# Editing a minibinder against an Arm DNA-binding domain-containing protein

The target was an Arm DNA-binding domain-containing protein from Pseudomonadota.

Target sequence: MPLTNVEIKSAQPREKEYVMSDGAGLVVLIKPGGAKLWRYRYSMNGKKQKLSLGSYPEISLAQARVRAADARAKLAQGISPVRLS

Starting minibinder: SREVERLKRMFLRLAQRYDRYADEVIRRGLDDSQLRIVERKISISFYALVDYKYAALDRRSSRRSIRRARRRVERALRRLERELEKLRERIRRQ

Here is the predicted structure of the unmutated complex.
């Protein structure tokens, strides 16, 4: 199920880092120290890759979704995603 | 395309406004039932924008299908803006 802003805002750190999935390769990584980091996960040339999309809340859920969609569009064109600004 | 980027920027501005309102609702302990309504409108707007972006990128897309996708984004963003104004007014009344 897609994430909500409330779920992300209320997510608590644990002893080990964990992810919450939005779908289509977008996750938020919750670090033990409380940092919430956006990642776009994809496969290229048979290898799993991770693209950093910024930190929550500086990068909102809506912004992260747009950045992930932009990266996915580049992959569909055979272009390696690059850091998105 | 210029139009896709314009509507993407508008979507992001509205989503940022929602984030500010949602933070205030939570901070003040106000009724948060309206937040889910607005989040659904944000999701609808996002998926419409994705559809429009792909239609604009695909060389096989007709001009009519691209215009239809754009109008769907515009309609979704107008609805989202109306819901944001309702949420703003509810917050200000309290």
């Amino acid at each position: 199920m897609p994430l909500t802003n409330v779920e992300i805002k209320s997510a608590q750190p644990r002893e080990k880092e964990y992810v919450m999935s939005d779908g289509a390769g977008l996750v938020v990584l919750i670090k033990p120290g409380g940092a919430k980091l956006w990642r776009y996960r994809y496969s290229m040339n048979g290898k799993k890759q991770k693209l950093s999309l910024g930190s929550y809340p500086e990068i909102s859920l809506a912004q992260a979704r747009v950045r992930a969609a932009d990266a996915r569009a580049k992959l569909a064109q055979g272009i390696s995603p690059v850091r998105l600004s | 395309s210029r139009e896709v980027e314009r509507l993407k920027r508008m979507f992001l501005r509205l989503a940022q406004r929602y984030d500010r309102y949602a933070d205030e609702v939570i901070r003040r302990g106000l009724d948060d039932s309206q937040l889910r309504i607005v989040e659904r409108k944000i999701s609808i707007s996002f998926y419409a924008l994705v559809d429009y972006k792909y239609a604009a990128l695909d060389r096989r897309s007709s001009r009519r299908s691209i215009r239809r996708a754009r109008r769907r984004v515009e309609r979704a963003l107008r609805r989202l803006e109306r819901e944001l104004e309702k949420l703003r007014e509810r917050i200000r009344r309290q």

All structures here were computed, and the binding outcomes are predictions from those models, not measurements.

## Lys8Ile

The first variant made the edit Lys8Ile in the binder's first helix, where the lysine lay against target Val66 and formed a salt bridge with Asp70. It was predicted to impair binding, so the starting design remained the template, the best design so far and the basis for the next edit. No reliable complex emerged, but isoleucine cannot pair with a carboxylate, which may explain the loss.

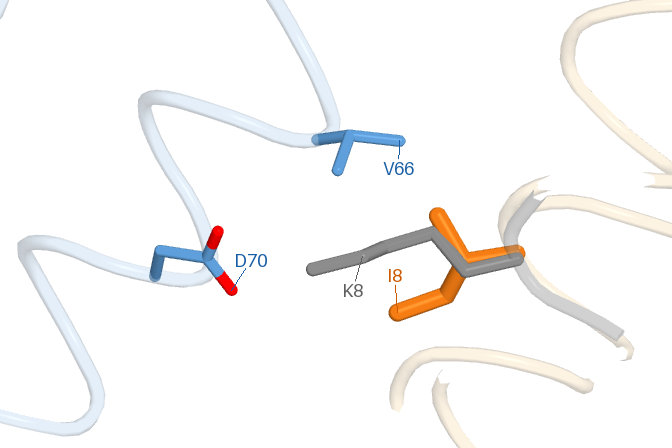
Lys8Ile, with the old side chain in gray, the new one in orange, and target Val66 and Asp70 in blue. Each close-up shows one of several predicted models, with close polar atoms joined by dashes; a bond that most other predictions lack is treated as absent in the text.

## Glu39Arg

Binder Glu39, on the second helix, touched target Thr4 and Asn5 and hydrogen-bonded to Asn5's backbone and side chain. Arginine here was predicted to be severely damaging and was dropped. The variant could not be placed with confidence. Plausibly, a long, positive side chain could not stand in for a hydrogen-bond acceptor.

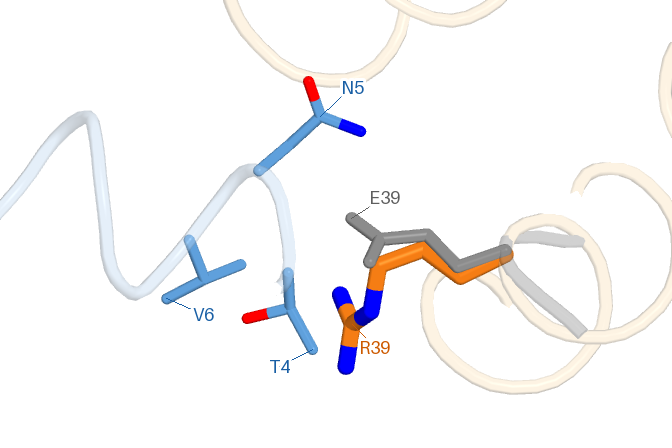
Glu39Arg overlaid on the template's pose, beside target Thr4, Asn5 and Val6.

## Tyr54Leu

Tyr54, on the binder's second helix, only grazed target Ala69, Arg72 and Ala73. The leucine variant was expected to be a much weaker binder, so tyrosine stayed. Its binding position was uncertain, and such light original contacts do not explain so large a loss.

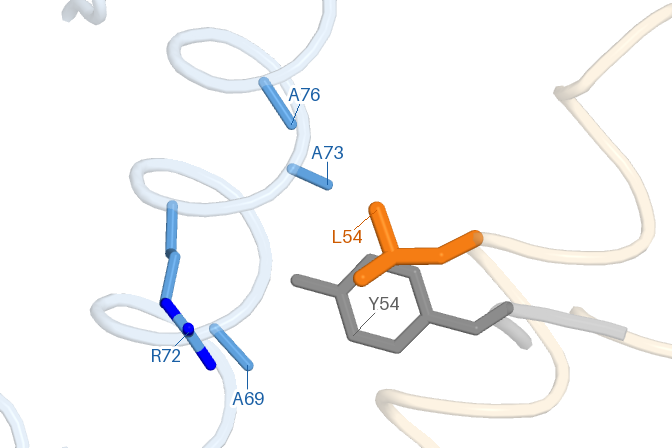
Tyr54Leu near target Ala69, Arg72, Ala73 and Ala76.

## Ile26Leu + Glu39Asp + Arg59Pro

Binder Ile26 rested on target Lys9, Glu39 held target Thr4 and Asn5, and the binder's loop residue Arg59 had no lasting contact. Together the edits were predicted to be tolerated, without gain, and were not kept.

Leu26 still met target Lys9, while the shorter Asp39 retained only target Thr4. Binder Tyr18 also left target Asn5, but a new hydrogen bond from Tyr54 to target Arg72 may have compensated.

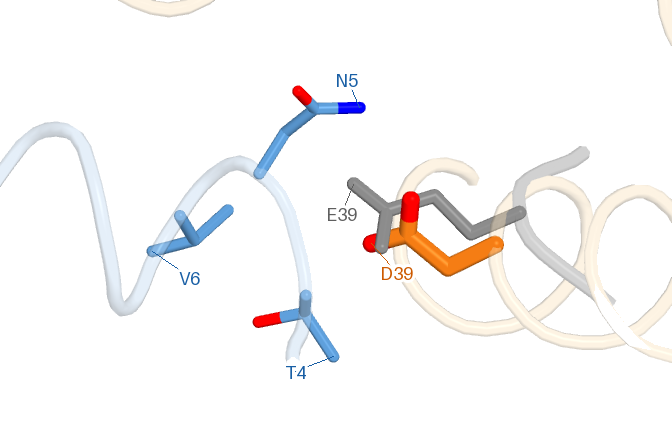
Glu39Asp with target Thr4, Asn5 and Val6.

## Ala22Thr

Ala22, on the binder's first helix, made no consistent contact with the target. Threonine was predicted to improve binding greatly, and this variant became the template.

Thr22 packed against target Asn5 and hydrogen-bonded to it. Binder Asp19 gained a hydrogen bond to the same asparagine, while Glu39 gave up part of its hold there. Threonine's hydroxyl and methyl probably reached a surface that alanine was too short to use.

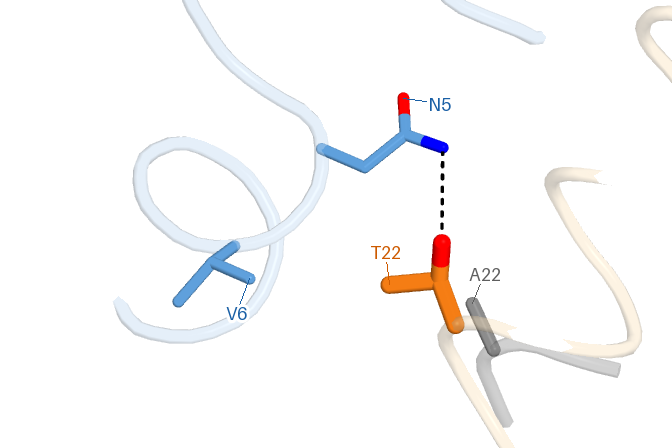
Ala22Thr beside target Asn5 and Val6.

## Lys53Met

Lys53, on the binder's second helix, formed a salt bridge with target Asp70. Methionine left predicted binding about the same, and the template stood. Met53 lay against target Ala69 and Asp70, and binder Tyr54 gained packing and a hydrogen bond with target Arg72, apparently offsetting the lost charge pair.

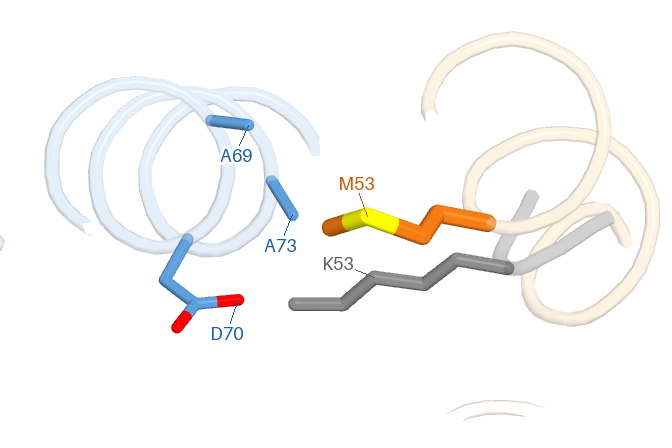
Lys53Met with target Ala69, Asp70 and Ala73.

## Phe46Val

Binder Phe46, midway along the second helix, covered target Arg65, Val66 and Ala69. Valine was expected to give a weaker binder and was not adopted.

Val46 no longer reached target Ala69, and the binder shifted. New contacts appeared, including a salt bridge from Glu39 to target Arg65, but Lys8 lost target Val66 and Asp70. The ring's bulk probably helped seat the binder.

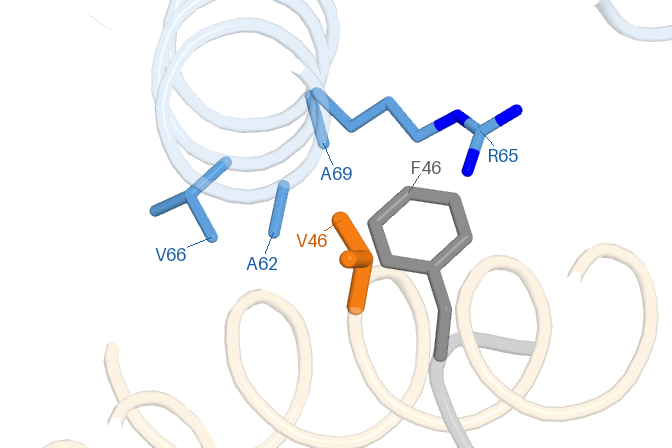
Phe46Val near target Ala62, Arg65, Val66 and Ala69.

## Leu12Met + Asp23Glu + Tyr54Leu

In the template, Leu12 touched target Ala62 and Gln63, Asp23 paired with target Lys9, and Tyr54 rested on target Ala73. The combination was predicted to be highly damaging and was discarded.

Met12 added target Val66 and Glu23 kept the salt bridge, but Leu54 only brushed the target, and binder Phe11 and Phe46 lost some packing. Tyr54Leu is a reasonable suspect given its earlier result, although this variant did not isolate it.

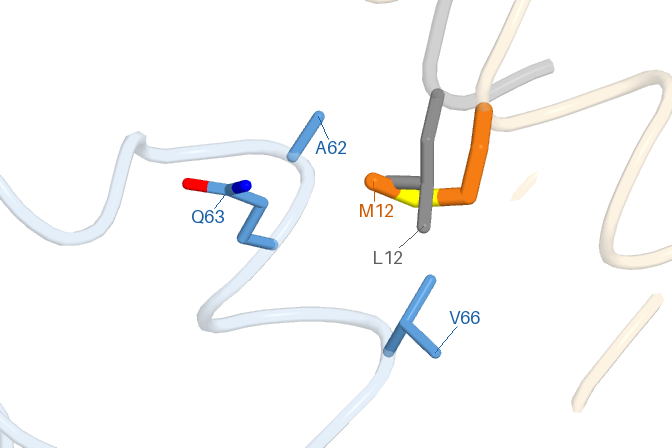
Leu12Met beside target Ala62, Gln63 and Val66.

## Ala15Met

Ala15, on the binder's first helix, lightly touched target Ala62. Methionine was predicted to impair binding severely, so alanine stayed. The modeling gave no dependable arrangement; possibly there was too little room between the helices for a long side chain.

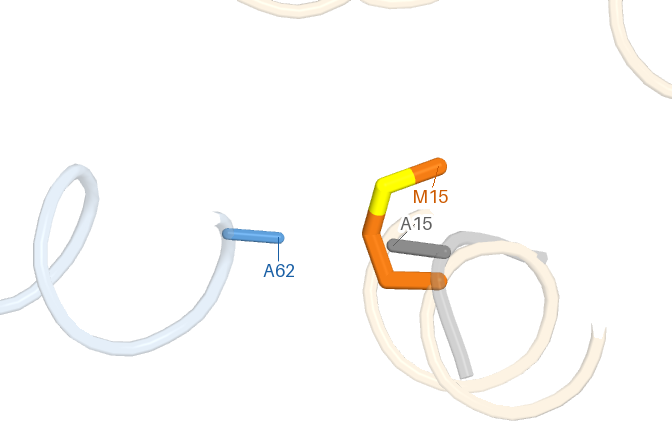
Ala15Met superimposed on the template's pose, near target Ala62.

## Ile26Leu + Ile42Ala + Lys53Met

Binder Ile26 contacted target Val6 and Lys9, Ile42 skimmed target Arg65, and Lys53 paired with target Asp70. This set was predicted to be advantageous, and all three edits entered the template.

Leu26 kept the same partners, Ala42 had no persistent contact, and Met53 lay on target Ala69 and Asp70. Binder Thr22 now also reached target Val6 and Lys9, while Asp19 traded target Asn5 for a salt bridge with Lys9. That closer fit may have helped, but no single edit can take the credit.

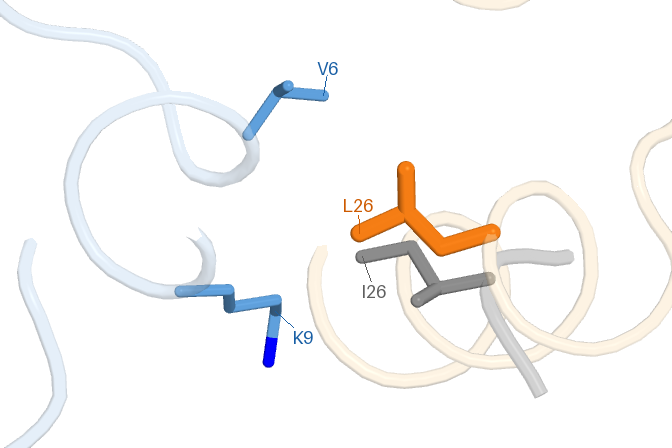
Ile26Leu with target Val6 and Lys9.

## Thr22Ala

Binder Thr22 now sat against target Asn5, Val6 and Lys9. Returning it to alanine was expected to give a far weaker binder, so threonine was retained.

Ala22 held none of those contacts. Binder Asp19 swung from target Lys9 back to Asn5, and binder Phe11 and Tyr18 lost packing, suggesting that threonine also steadied the surrounding interface.

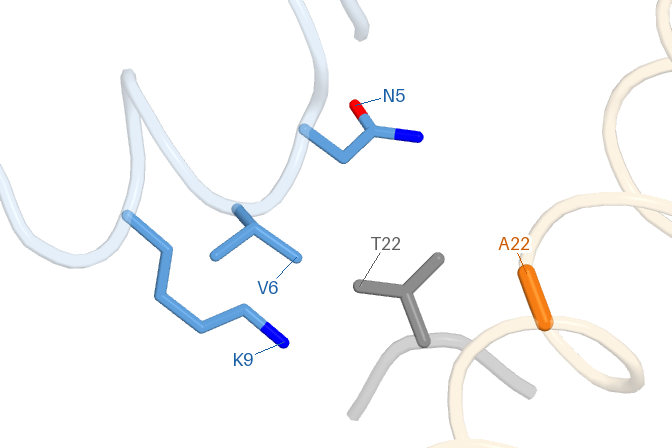
Thr22Ala beside target Asn5, Val6 and Lys9.

## Asp19Glu + Phe46Tyr + Tyr52Phe

Binder Asp19 paired with target Lys9, Phe46 covered target Arg65, Val66 and Ala69, and binder Tyr52 had no regular partner. The edits were predicted to impair binding greatly and were left behind.

Glu19 hydrogen-bonded to target Ser60 instead. Tyr46 bonded to the backbone of target Arg65 but lost Val66 and Ala69, and binder Phe52 stayed unengaged. Contacts gained elsewhere apparently could not replace the nonpolar packing and the looser hold on target Lys9.

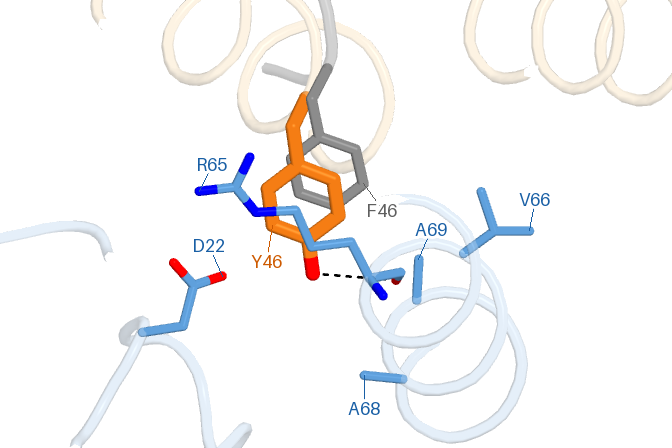
Phe46Tyr among target Asp22, Arg65, Val66, Ala68 and Ala69.

## Ser43Asp

Ser43, on the binder's second helix, had no stable target contact. Aspartate was predicted to improve binding and joined the template. It formed a salt bridge with target Arg65, probably supplying a charge partner for an arginine that binder Phe46 already lay against.

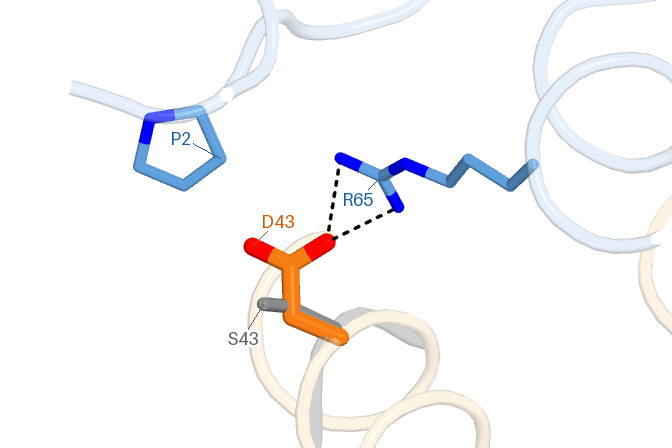
Ser43Asp with target Pro2 and Arg65.

## Tyr18Ala

Tyr18, on the binder's first helix, leaned on target Asn5. Alanine was predicted to be tolerated, with no benefit, and the template was unchanged. Ala18 scarcely reached that asparagine, and binder Asp23 lost its packing on target Lys9. Neither contact seems to have contributed much.

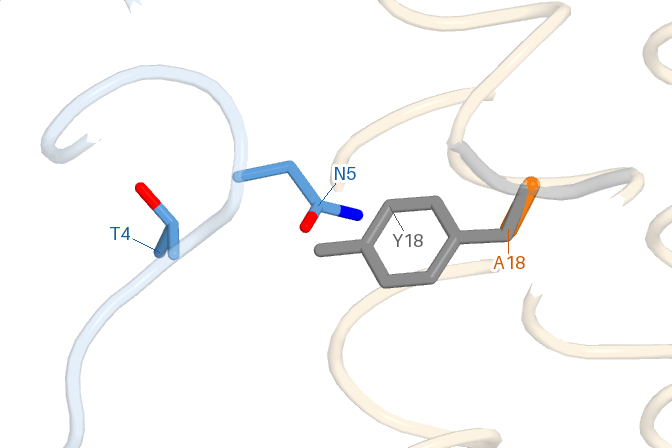
Tyr18Ala near target Thr4 and Asn5.

## Tyr18Leu

Leucine next replaced the same binder tyrosine beside target Asn5. Binding was expected to be essentially unchanged, and tyrosine remained. Leu18 made only glancing contact with the asparagine, further suggesting that the ring was dispensable.

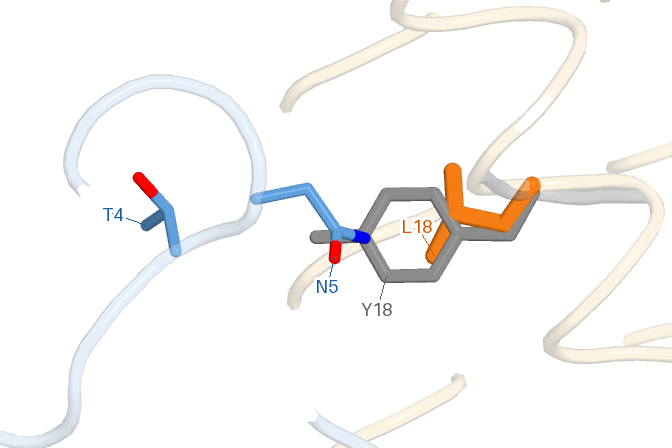
Tyr18Leu near target Thr4 and Asn5.

## Phe11Tyr

Phe11, on the binder's first helix, rested on target Ala62 and Val66. Tyrosine was predicted to be neutral and was not carried forward. It kept both contacts, so the ring presumably did the same job with or without a hydroxyl.

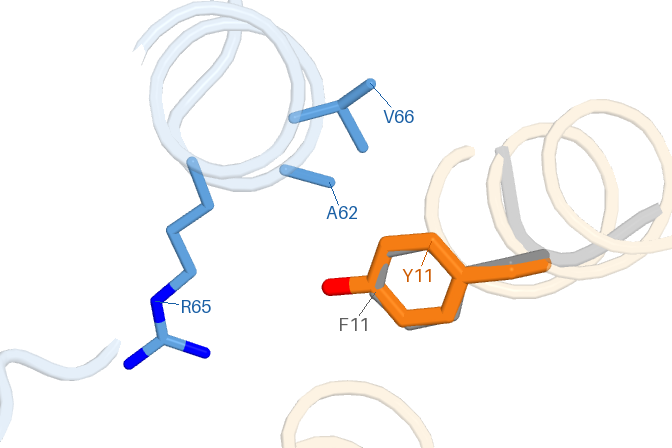
Phe11Tyr with target Ala62, Arg65 and Val66.

## Phe11Trp + Leu12Phe + Asp19Gln

Binder Phe11 and Leu12 shared target Ala62 and Val66, Leu12 also touched target Gln63, and Asp19 paired with target Lys9. The variant was expected to be a much weaker binder and was set aside.

Trp11 added target Arg65, but Phe12 kept only target Gln63, and neutral Gln19 exchanged the salt bridge for a hydrogen bond to target Asn5. Binder Lys8, Thr22 and Asp23 also lost packing. Crowding by larger rings, the missing charge, or both could be responsible.

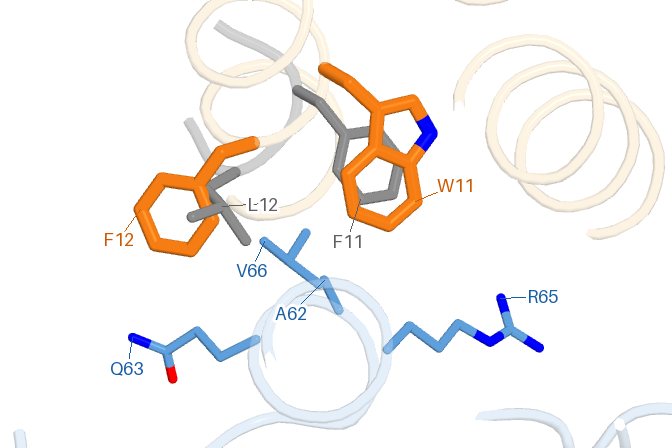
Phe11Trp + Leu12Phe beside target Ala62, Gln63, Arg65 and Val66.

## Leu12Phe + Phe46Trp + Leu57Val

Binder Leu12 met target Ala62, Gln63 and Val66; Phe46 covered target Arg65, Val66 and Ala69; and Leu57 touched target Ala73. Together the edits were predicted to be very damaging, and none was kept.

Phe12 again held only target Gln63, Trp46 preserved its partners, and Val57 contacted target Gln77 instead of Ala73. Poorer coverage of small nonpolar residues is a plausible cause, though the edits' effects cannot be separated.

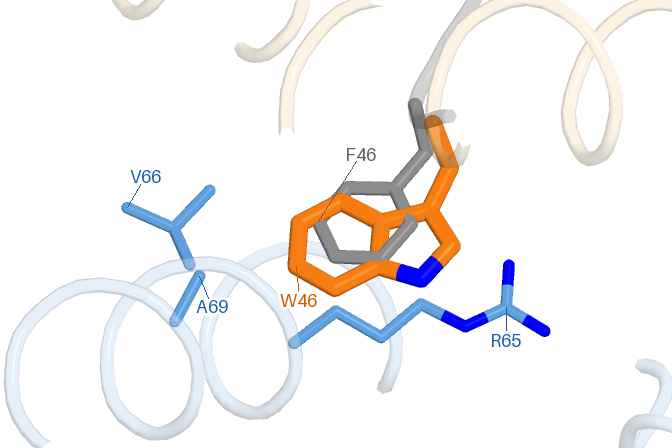
Phe46Trp with target Arg65, Val66 and Ala69.

## Ala22Thr + Ile26Leu + Ile42Ala + Ser43Asp + Lys53Met

The best design carried these five edits. Its interface was modeled with confidence, and it was expected to be a far stronger binder than the start.

Final sequence: SREVERLKRMFLRLAQRYDRYTDEVLRRGLDDSQLRIVERKADISFYALVDYMYAALDRRSSRRSIRRARRRVERALRRLERELEKLRERIRRQ

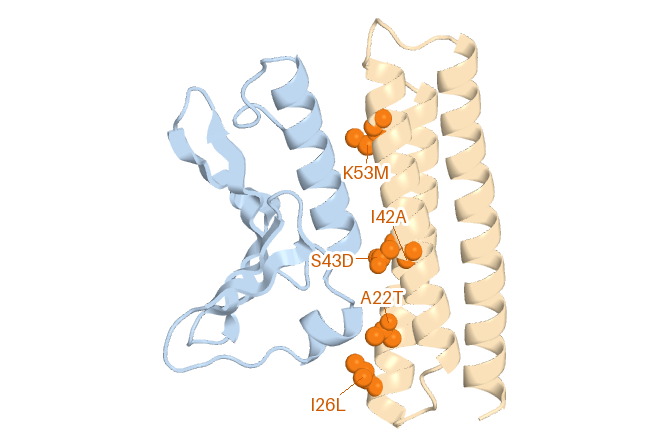
The final complex, with the target in pale blue, the binder in pale orange, and side chains changed from the start as orange spheres.

The predictions favor a binder that covers target Ala62, Val66 and Ala69 with well-sized hydrophobic side chains: phenylalanine or tyrosine at 11, leucine at 12 and phenylalanine at 46. Binder Tyr54 and Leu57 extend that cover to target Ala73. Against target Asn5, Val6 and Lys9, the clearest preference is threonine at 22, with leucine or isoleucine nearby at 26. Complementary charges are favored too: Lys8 for target Asp70, Asp43 for target Arg65, and Asp19 and Asp23 for target Lys9.

Binder position 18 appears permissive, and 53 accepts lysine or methionine. The predictions argue against isoleucine at 8, methionine at 15, alanine at 22, arginine at 39, valine at 46 and leucine at 54. Phenylalanine at 12, larger rings at 46 and replacements for Asp19 also look risky, though they were tried only alongside other edits.